Client: The target is a bacterial endonuclease with this sequence: MIIGSCQKEENKSNDRASMDESQFNQLEISQQLDRDKIDSILVTTNIFEISYNEVFEQPNWVKYTVRDIVKNADRDGMNFYTVDSIYTSDDNDYYSNRWDRGHMAPAGSFNDTYENLYSTFTYLNVALQYDDLNRGAWVDLEEQIREWADEYGDIDIEIYLEFNSNHITLETGAHVPTAFYKYVFFPDSSKKCFYFPNVSPEKVWTEYEIECD

The starting design is a 71-residue minibinder: MSIKNFIIRIEIKDGKTTYEFNVLDGKILFSFELSEKSFKKAKEVLRKNPDITSEELIELLERLAEEDKKE

Computed backbone of the complex, before any changes:
């Protein structure tokens, strides 16, 4: 049993504090409280880190590492699931529309164990993503990143969701991102950056590459 | 400006979930690990008190952490 404790006396600017001021300033700090919803909750798992936006019921960003793995788990029978303590999108947001349950950390890069694969099915890791995008250019880049991991070593990925003043809010409550940034960091410190509008893609994935800045 | 200096962190690893509040008051970082029950209570108080100060939030989190220890 884990008993909750206050670390006040041991964590006041001393050596056991989990982060210092510079690390705190680098993290996304919540700018808004909306009743019982918070616009930035930092979620860490064994395989990814998420800033989750309860106001939008969508991730703000997701970060993970793609490694050259051997598949040892199958997604058959797995369902997307919610976490009781965090407000997310759910099955109702994807009913009778064109929005796929778009994985941010992809199932295909984390099927080395049941636990890793199941972790990708949390609604914390799911965005409202147009079906043609998810099933087209988005997955094509995911497959290419796995090939790069095989060839070059571990690939770090950062995904940022874009929302603007005109983005769609579903009647069921979830907000629809207008686009996705995906940043690809190679072991030699080079990087590739992509911008995918959240619409049907008219280009192959390579043509969504942008300047990294 | 009362609450711009906190971060809510949840860690889901190895079948365990931990809930943590980090509150920066001046240059001092306060860190509180809470039970799920206390975490939900903290969110409810934040909802009811949008103008809560860092000092008031720290006092709340101290109380909840102490309550978790009394099991």
């Amino acid at each position: 049993m884990i008993i909750g404790s206050c670390q006040k006396e041991e964590n006041k600017s001393n050596d056991r504090a989990s982060m210092d001021e510079s690390q705190f300033n680098q993290l996304e700090i919540s700018q808004q409280l909306d009743r019982d919803k918070i616009d930035s909750i930092l979620v860490t798992t064994n395989i990814f880190e998420i800033s989750y936006n309860e106001v939008f019921e969508q991730p703000n960003w997701v970060k993970y590492t793609v490694r050259d793995i051997v598949k040892n788990a199958d997604r058959d029978g797995m369902n997307f699931y919610t976490v009781d303590s965090i407000y997310t999108s759910d099955d109702n947001d994807y009913y009778s529309n064109r929005w796929d349950r778009g994985h941010m950390a992809p199932a295909g890069s984390f099927n080395d164990t049941y636990e890793n694969l199941y972790s990708t099915f949390t609604y914390l890791n799911v965005a409202l993503q147009y079906d043609d995008l998810n099933r087209g250019a988005w997955v094509d880049l995911e497959e290419q990143i796995r090939e790069w991991a095989d060839e070059y070593g571990d690939i770090d990925i950062e995904i940022y969701l874009e929302f603007n003043s005109n983005h769609i809010t579903l009647e069921t409550g979830a907000h629809v991102p207008t686009a996705f940034y995906k940043y690809v960091f190679f072991p030699d410190s080079s990087k590739k950056c992509f911008y995918f509008p959240n619409v049907s893609p008219e280009k192959v994935w390579t043509e969504y590459e942008i300047e990294c800045d | 400006m009362s609450i711009k200096n906190f971060i809510i962190r949840i860690e889901i690893k190895d079948g365990k979930t931990t809930y943590e509040f980090n509150v920066l008051d001046g240059k001092i970082l306060f860190s509180f690990e809470l039970s799920e029950k206390s975490f939900k209570k903290a969110k409810e108080v934040l909802r009811k008190n949008p103008d809560i100060t860092s000092e008031e939030l720290i006092e709340l989190l101290e109380r909840l952490a102490e309550e978790d220890k009394k099991e």

Where does it sit on the target?

Consultant: The binder's first strand pairs with the target strand running from Ile41 to Thr44. Its first helix lies against target loops around Arg35 and Ser85, while its other strands reach target Phe24 and the N-terminal region. All structures and outcomes here are computed predictions, untested by experiment.

Client: What about I10T/D68W in the binder?

Consultant: Ile10, in the first strand, packs against target Ile41 and Ile86 and makes backbone hydrogen bonds with Leu42 and Thr44. Binder Asp68, in the second helix, only grazes target Gly4. This mutant is predicted to be strongly deleterious, and no reliable binding position emerges. Polar threonine may suit that hydrophobic patch poorly, though either swap could be responsible.

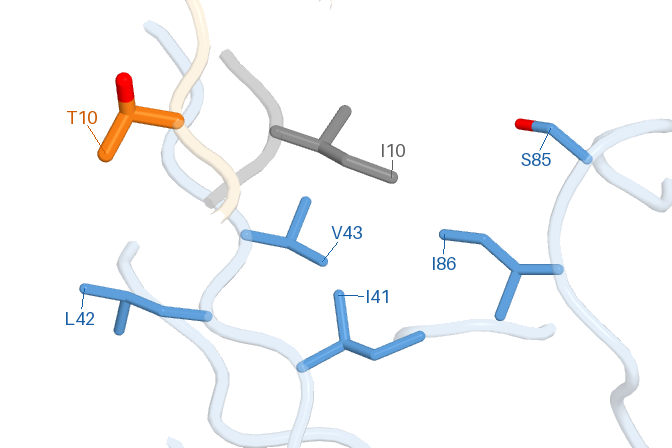
I10T overlaid on the earlier pose, with the old side chain gray, the new one orange, and target residues including Ile41 and Ile86 blue. Each close-up shows one of several predicted models, with close polar atoms joined by dashes; the text goes by what most predictions agree on, which may be fewer bonds.

Client: And R9W/I12V?

Consultant: Both sit in the first strand, where Arg9 rests on target Leu42, and Ile12 touches target Val43 and pairs with the Thr44 backbone. The calculation heavily disfavors this mutant and cannot place it with confidence. Added bulk at one position or reduced packing at the other might upset the strand pairing.

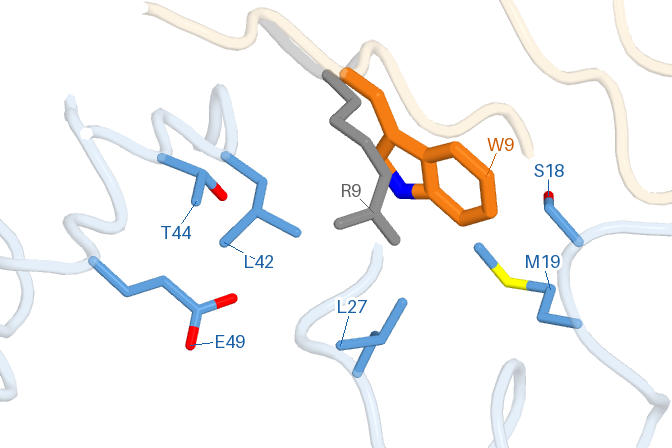
R9W overlaid on the earlier pose, near target Met19, Leu27, Leu42 and Thr44.

Client: What does L46N do?

Consultant: Leu46, in the first helix, has only marginal contact with target Arg35. The swap is predicted to strengthen binding, so this mutant becomes the baseline for further changes. Asn46 hydrogen-bonds to target Gln32, and the binder shifts. Its Phe6 and Lys27 gain backbone bonds to target Ser30 and Met19, respectively, although its Ile7 leaves target Phe24. A small amide probably suits this polar loop better than leucine does.

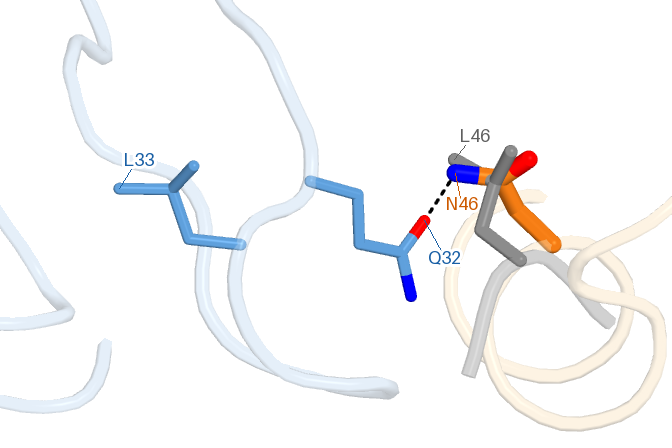
L46N beside target Gln32 and Leu33.

Client: How does S31D fare?

Consultant: Ser31, in the third strand, brushes target Asn14 and Asp15. Aspartate is computed to be unfavorable. It only skims target Ser13 and Asn14, and the binder moves, costing its Phe6 the contacts with target Ser30 and Ile38. Repulsion from target Asp15 is one possible cause.

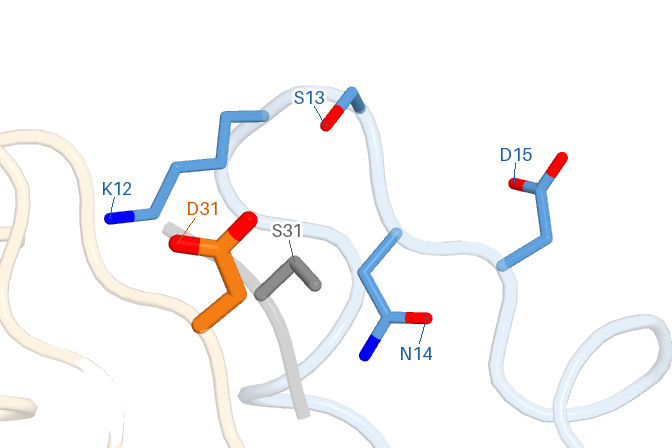
S31D beside target Lys12 through Asp15.

Client: What about its neighbor, with F30Y?

Consultant: Phe30, also in the third strand, lies against target Arg16. The swap is predicted to be neutral and is not kept. Tyrosine packs in the same place, and binder Ile28 joins it there. The added hydroxyl seems to offer little.

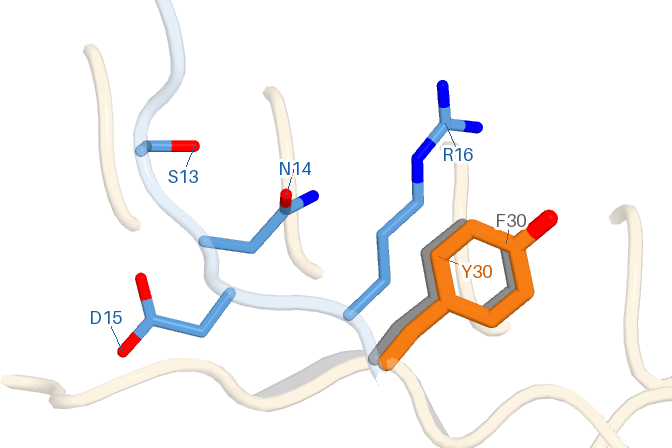
F30Y beside target Ser13 through Arg16.

Client: And I10G/A65P?

Consultant: Ile10 still sits against target Ile41 and Ile86, while Ala65, in the second helix, has no consistent target contact. The pair is predicted to destabilize the complex severely, leaving no dependable pose. Glycine removes the packing side chain and proline tends to break helices, so either could do the damage.

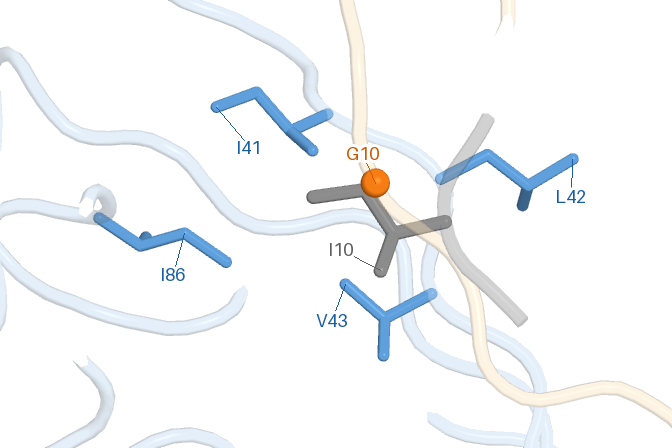
I10G overlaid on the earlier pose, near target Ile41, Leu42, Val43 and Ile86.

Client: What happens with the charge reversal K27D?

Consultant: Lys27, in a binder loop, has a backbone bond to target Met19, a salt bridge to Glu21 and packing against Phe24. The calculation shows no real change, so the baseline stays. Asp27 retains only the backbone bond, and binder Leu24 loses target Leu27. The lysine's salt bridge therefore looks dispensable.

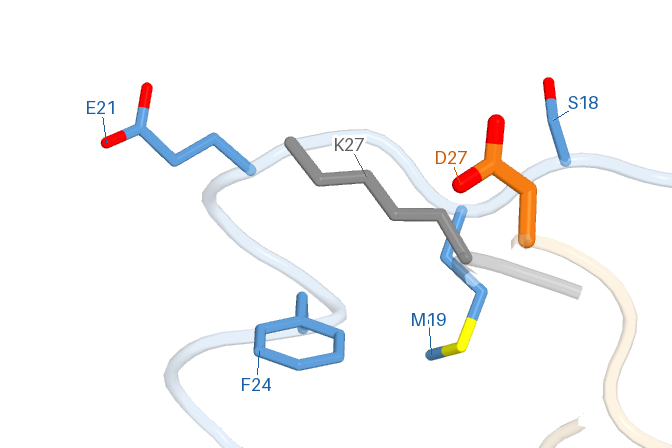
K27D near target Met19, Glu21 and Phe24.

Client: How about R47Y?

Consultant: Arg47, in the first helix, leans on target Arg35 and Asp36. Tyrosine is predicted to be beneficial and joins Asn46 in the baseline. It touches the same target residues, while binder Tyr19 gains contact with target Ser85 and binder Pro50 leaves target Arg35. The ring plausibly preserves packing without putting a positive charge beside that arginine.

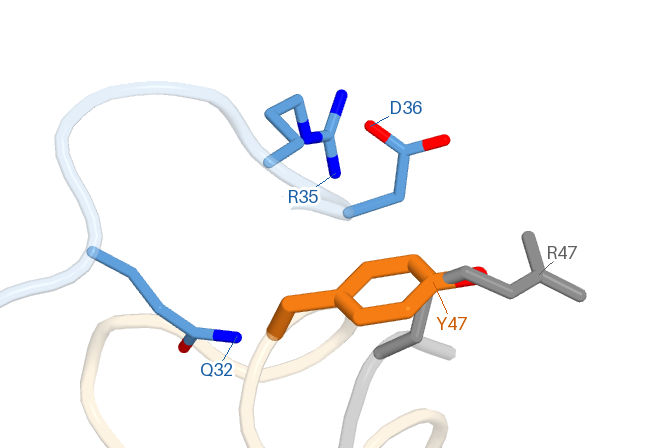
R47Y near target Gln32, Arg35 and Asp36.

Client: What comes of F6Y/E36K?

Consultant: Phe6, in the first strand, pairs with the backbone of target Ser30 and nestles against Ser30, Gln32 and Ile38. Binder Glu36, in the first helix, sits near the like-charged target Asp84. Together the swaps are computed to be highly unfavorable. Lys36 does form a salt bridge with target Asp84, but the binder shifts and its Tyr6 keeps only target Ile38. The lost loop contacts may matter, though this mutant alone cannot separate the swaps.

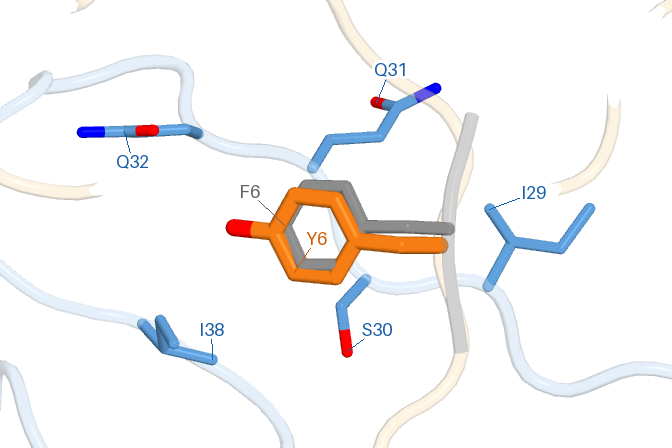
F6Y, from the double mutant, near target Ser30, Gln32 and Ile38.

Client: And N46Y?

Consultant: Asn46 supplies the first helix's hydrogen bond to target Gln32. Replacing it is predicted to weaken binding. Tyr46 settles against target Ile38 instead, and in the shifted pose binder Phe6 and Ile7 lose target Ser30 and Leu27, respectively. With leucine and tyrosine both inferior, this position appears to prefer a compact hydrogen-bonding group.

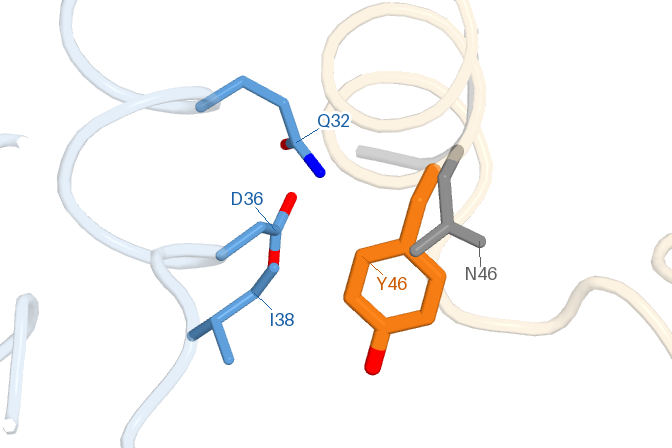
N46Y near target Gln32, Asp36 and Ile38.

Client: What does R9K do?

Consultant: Arg9 lies on target Leu42 along the paired strands. Lysine is predicted to be neutral, and the baseline is unchanged. That packing persists, and binder Ile3 picks up target Gln31. Either residue's long aliphatic stem can probably cover the leucine.

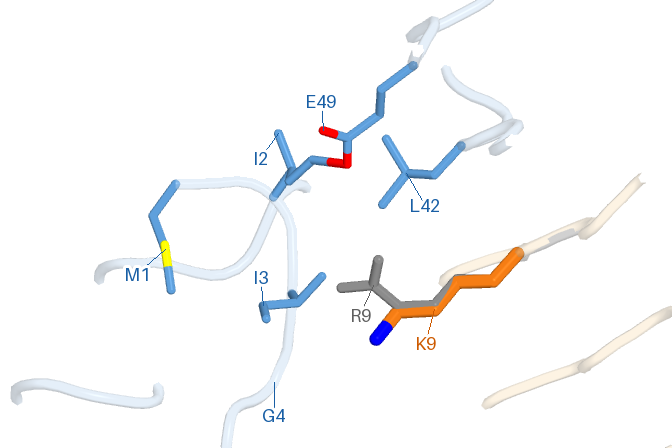
R9K near target Leu42, Glu49 and the N-terminal residues.

Client: And K4R?

Consultant: Lys4, in the loop before the first strand, hardly reaches target Ile29 and Ser30. The calculation neither favors nor disfavors the swap, which is left out. Arginine finds no lasting partner, as might be expected at the edge of the interface.

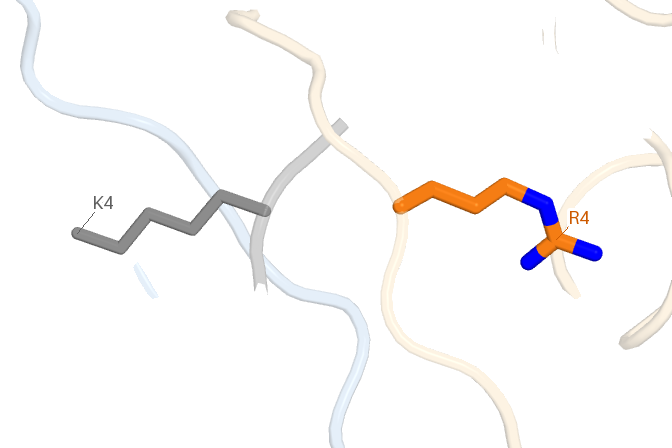
K4R with the old binder overlaid on the new pose and no target residue close enough to draw.

Client: How does I8F/D14Y turn out?

Consultant: Ile8, in the first strand, fits against target Ile38 and Ile41 and pairs with the Leu42 backbone. Binder Asp14, in a loop, hydrogen-bonds to target Asn46. This mutant is predicted to weaken binding greatly. Phe8 keeps the same partners, but Tyr14 loses the hydrogen bond. The binder also moves, separating its Phe6 from target Ile38 and its Ile12 from target Val43. Crowding by the ring at position 8 is plausible, but neither swap is isolated.

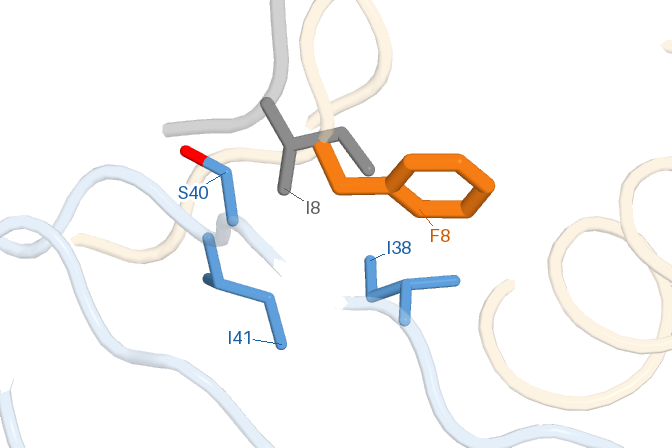
I8F near target Ile38, Ser40 and Ile41, with the old binder overlaid on the new pose.

Client: What about F32T?

Consultant: Phe32, in the third strand, rests against target Asn14. Threonine is disfavored by the calculation. It makes no persistent target contact, and the binder adopts a different pose. The large ring may help hold this strand in position.

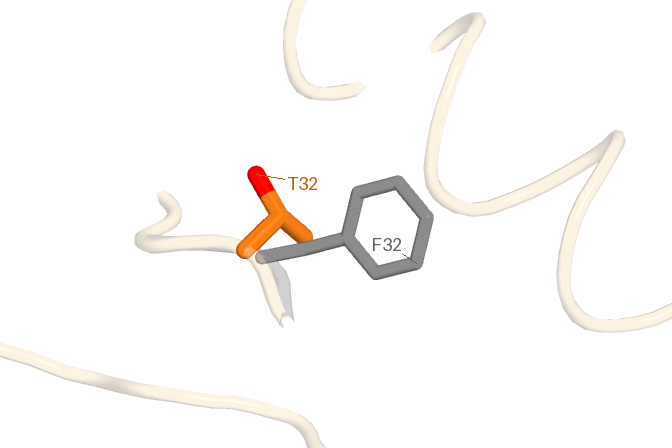
F32T with the old binder overlaid on the new pose and no target residue within drawing range.

Client: What does F6Y do by itself?

Consultant: Phe6 contacts target Ser30, Gln32 and Ile38, with a backbone bond to Ser30. The single swap is predicted to destabilize the complex. Tyr6 again keeps only target Ile38, and as the pose shifts, binder Ser31 loses its backbone bond to target Asp15. The hydroxyl may fit poorly against the loop. Since F6Y/E36K falls further from the same baseline, E36K probably adds harm in that pair despite its salt bridge.

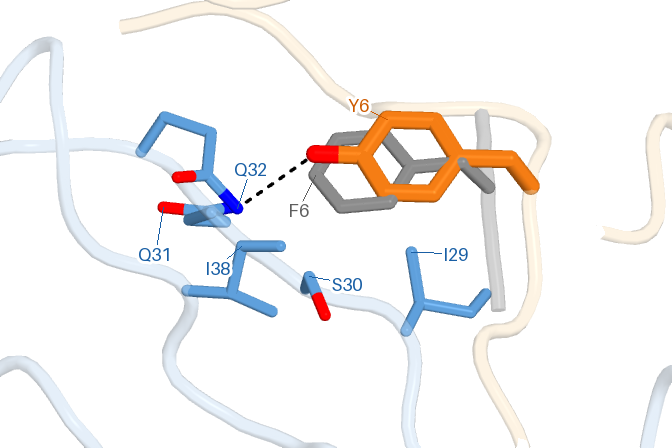
F6Y alone, near target Ser30, Gln32 and Ile38.

Client: And I10V/K40E?

Consultant: Ile10 contacts target Ile41 and Ile86 from the first strand, and binder Lys40, in the first helix, touches target Ser85. The combination is predicted to stabilize the complex and becomes the baseline. Val10 preserves the packing and strand pairing, while Glu40 hydrogen-bonds to target Ser85. Binder Ile8, Tyr19 and Glu33 gain hydrogen bonds to target Ser30, Asp84 and Ser13, respectively, though binder Asp14 loses its bond to target Asn46. Valine's hydrophobic character may explain why it is tolerated, but neither swap can take sole credit.

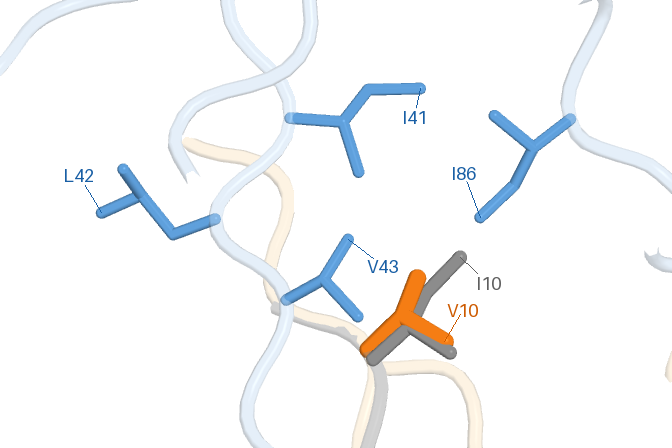
I10V near target Ile41, Leu42, Val43 and Ile86.

Client: How does F30Y behave on this baseline?

Consultant: Phe30 still lies on target Arg16, and the swap is again predicted to be neutral, so it is not adopted. Tyr30 keeps that contact, while binder Ile8 and Glu33 lose their new hydrogen bonds and binder Glu40 approaches the like-charged target Asp36. The contacts do not explain why those changes cost so little.

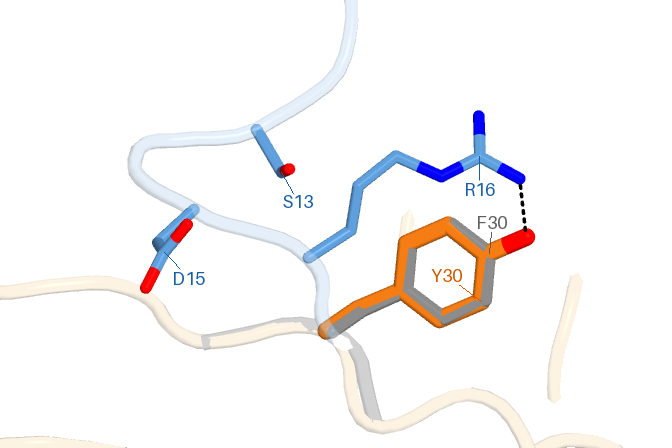
F30Y near target Ser13, Asp15 and Arg16.

Client: Which design comes out best overall?

Consultant: The one carrying I10V/K40E/L46N/R47Y. It is computed to be far more favorable than the starting design, with a confidently predicted interface. Its sequence is: MSIKNFIIRVEIKDGKTTYEFNVLDGKILFSFELSEKSFEKAKEVNYKNPDITSEELIELLERLAEEDKKE

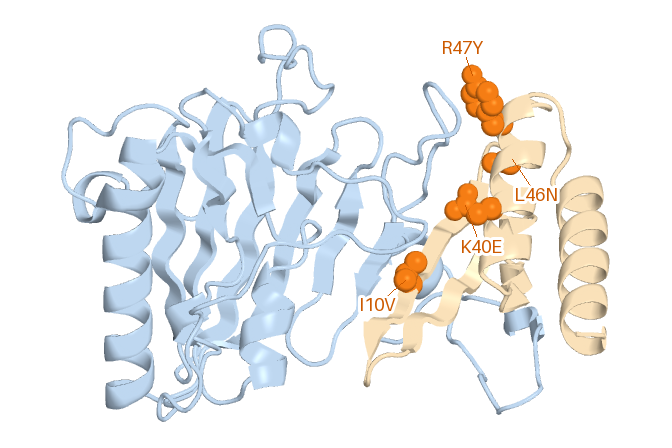
The whole final complex, with the target pale blue, the binder pale orange, and the side chains changed by I10V/K40E/L46N/R47Y as orange spheres.

Client: So what does this target want from a binder?

Consultant: The predictions favor backbone pairing along two binder strands: the first with target Ser30, Leu42 and Thr44, and the third with target Ser13, Asp15 and Ala17. Branched hydrophobic side chains at binder positions 8, 10 and 12 cover target Ile38, Ile41, Val43 and Ile86. Phenylalanine is preferred over tyrosine at binder position 6 and over threonine at 32.

On the first helix, they favor a compact amide at 46 for target Gln32 and tyrosine at 47 against target Asp36. Glutamate at 40, bonding to target Ser85, is supported only together with binder Val10. There is some freedom elsewhere, since K4R, R9K, K27D and F30Y are each predicted to make little difference.

The calculations argue against aspartate at binder position 31 and leucine or tyrosine at 46. Threonine or glycine at 10, large rings at 8 or 9, and lysine at 36 also look risky, although that evidence comes only from double mutants. Overall, the predictions favor preserving the paired strands and their close packing over adding a salt bridge.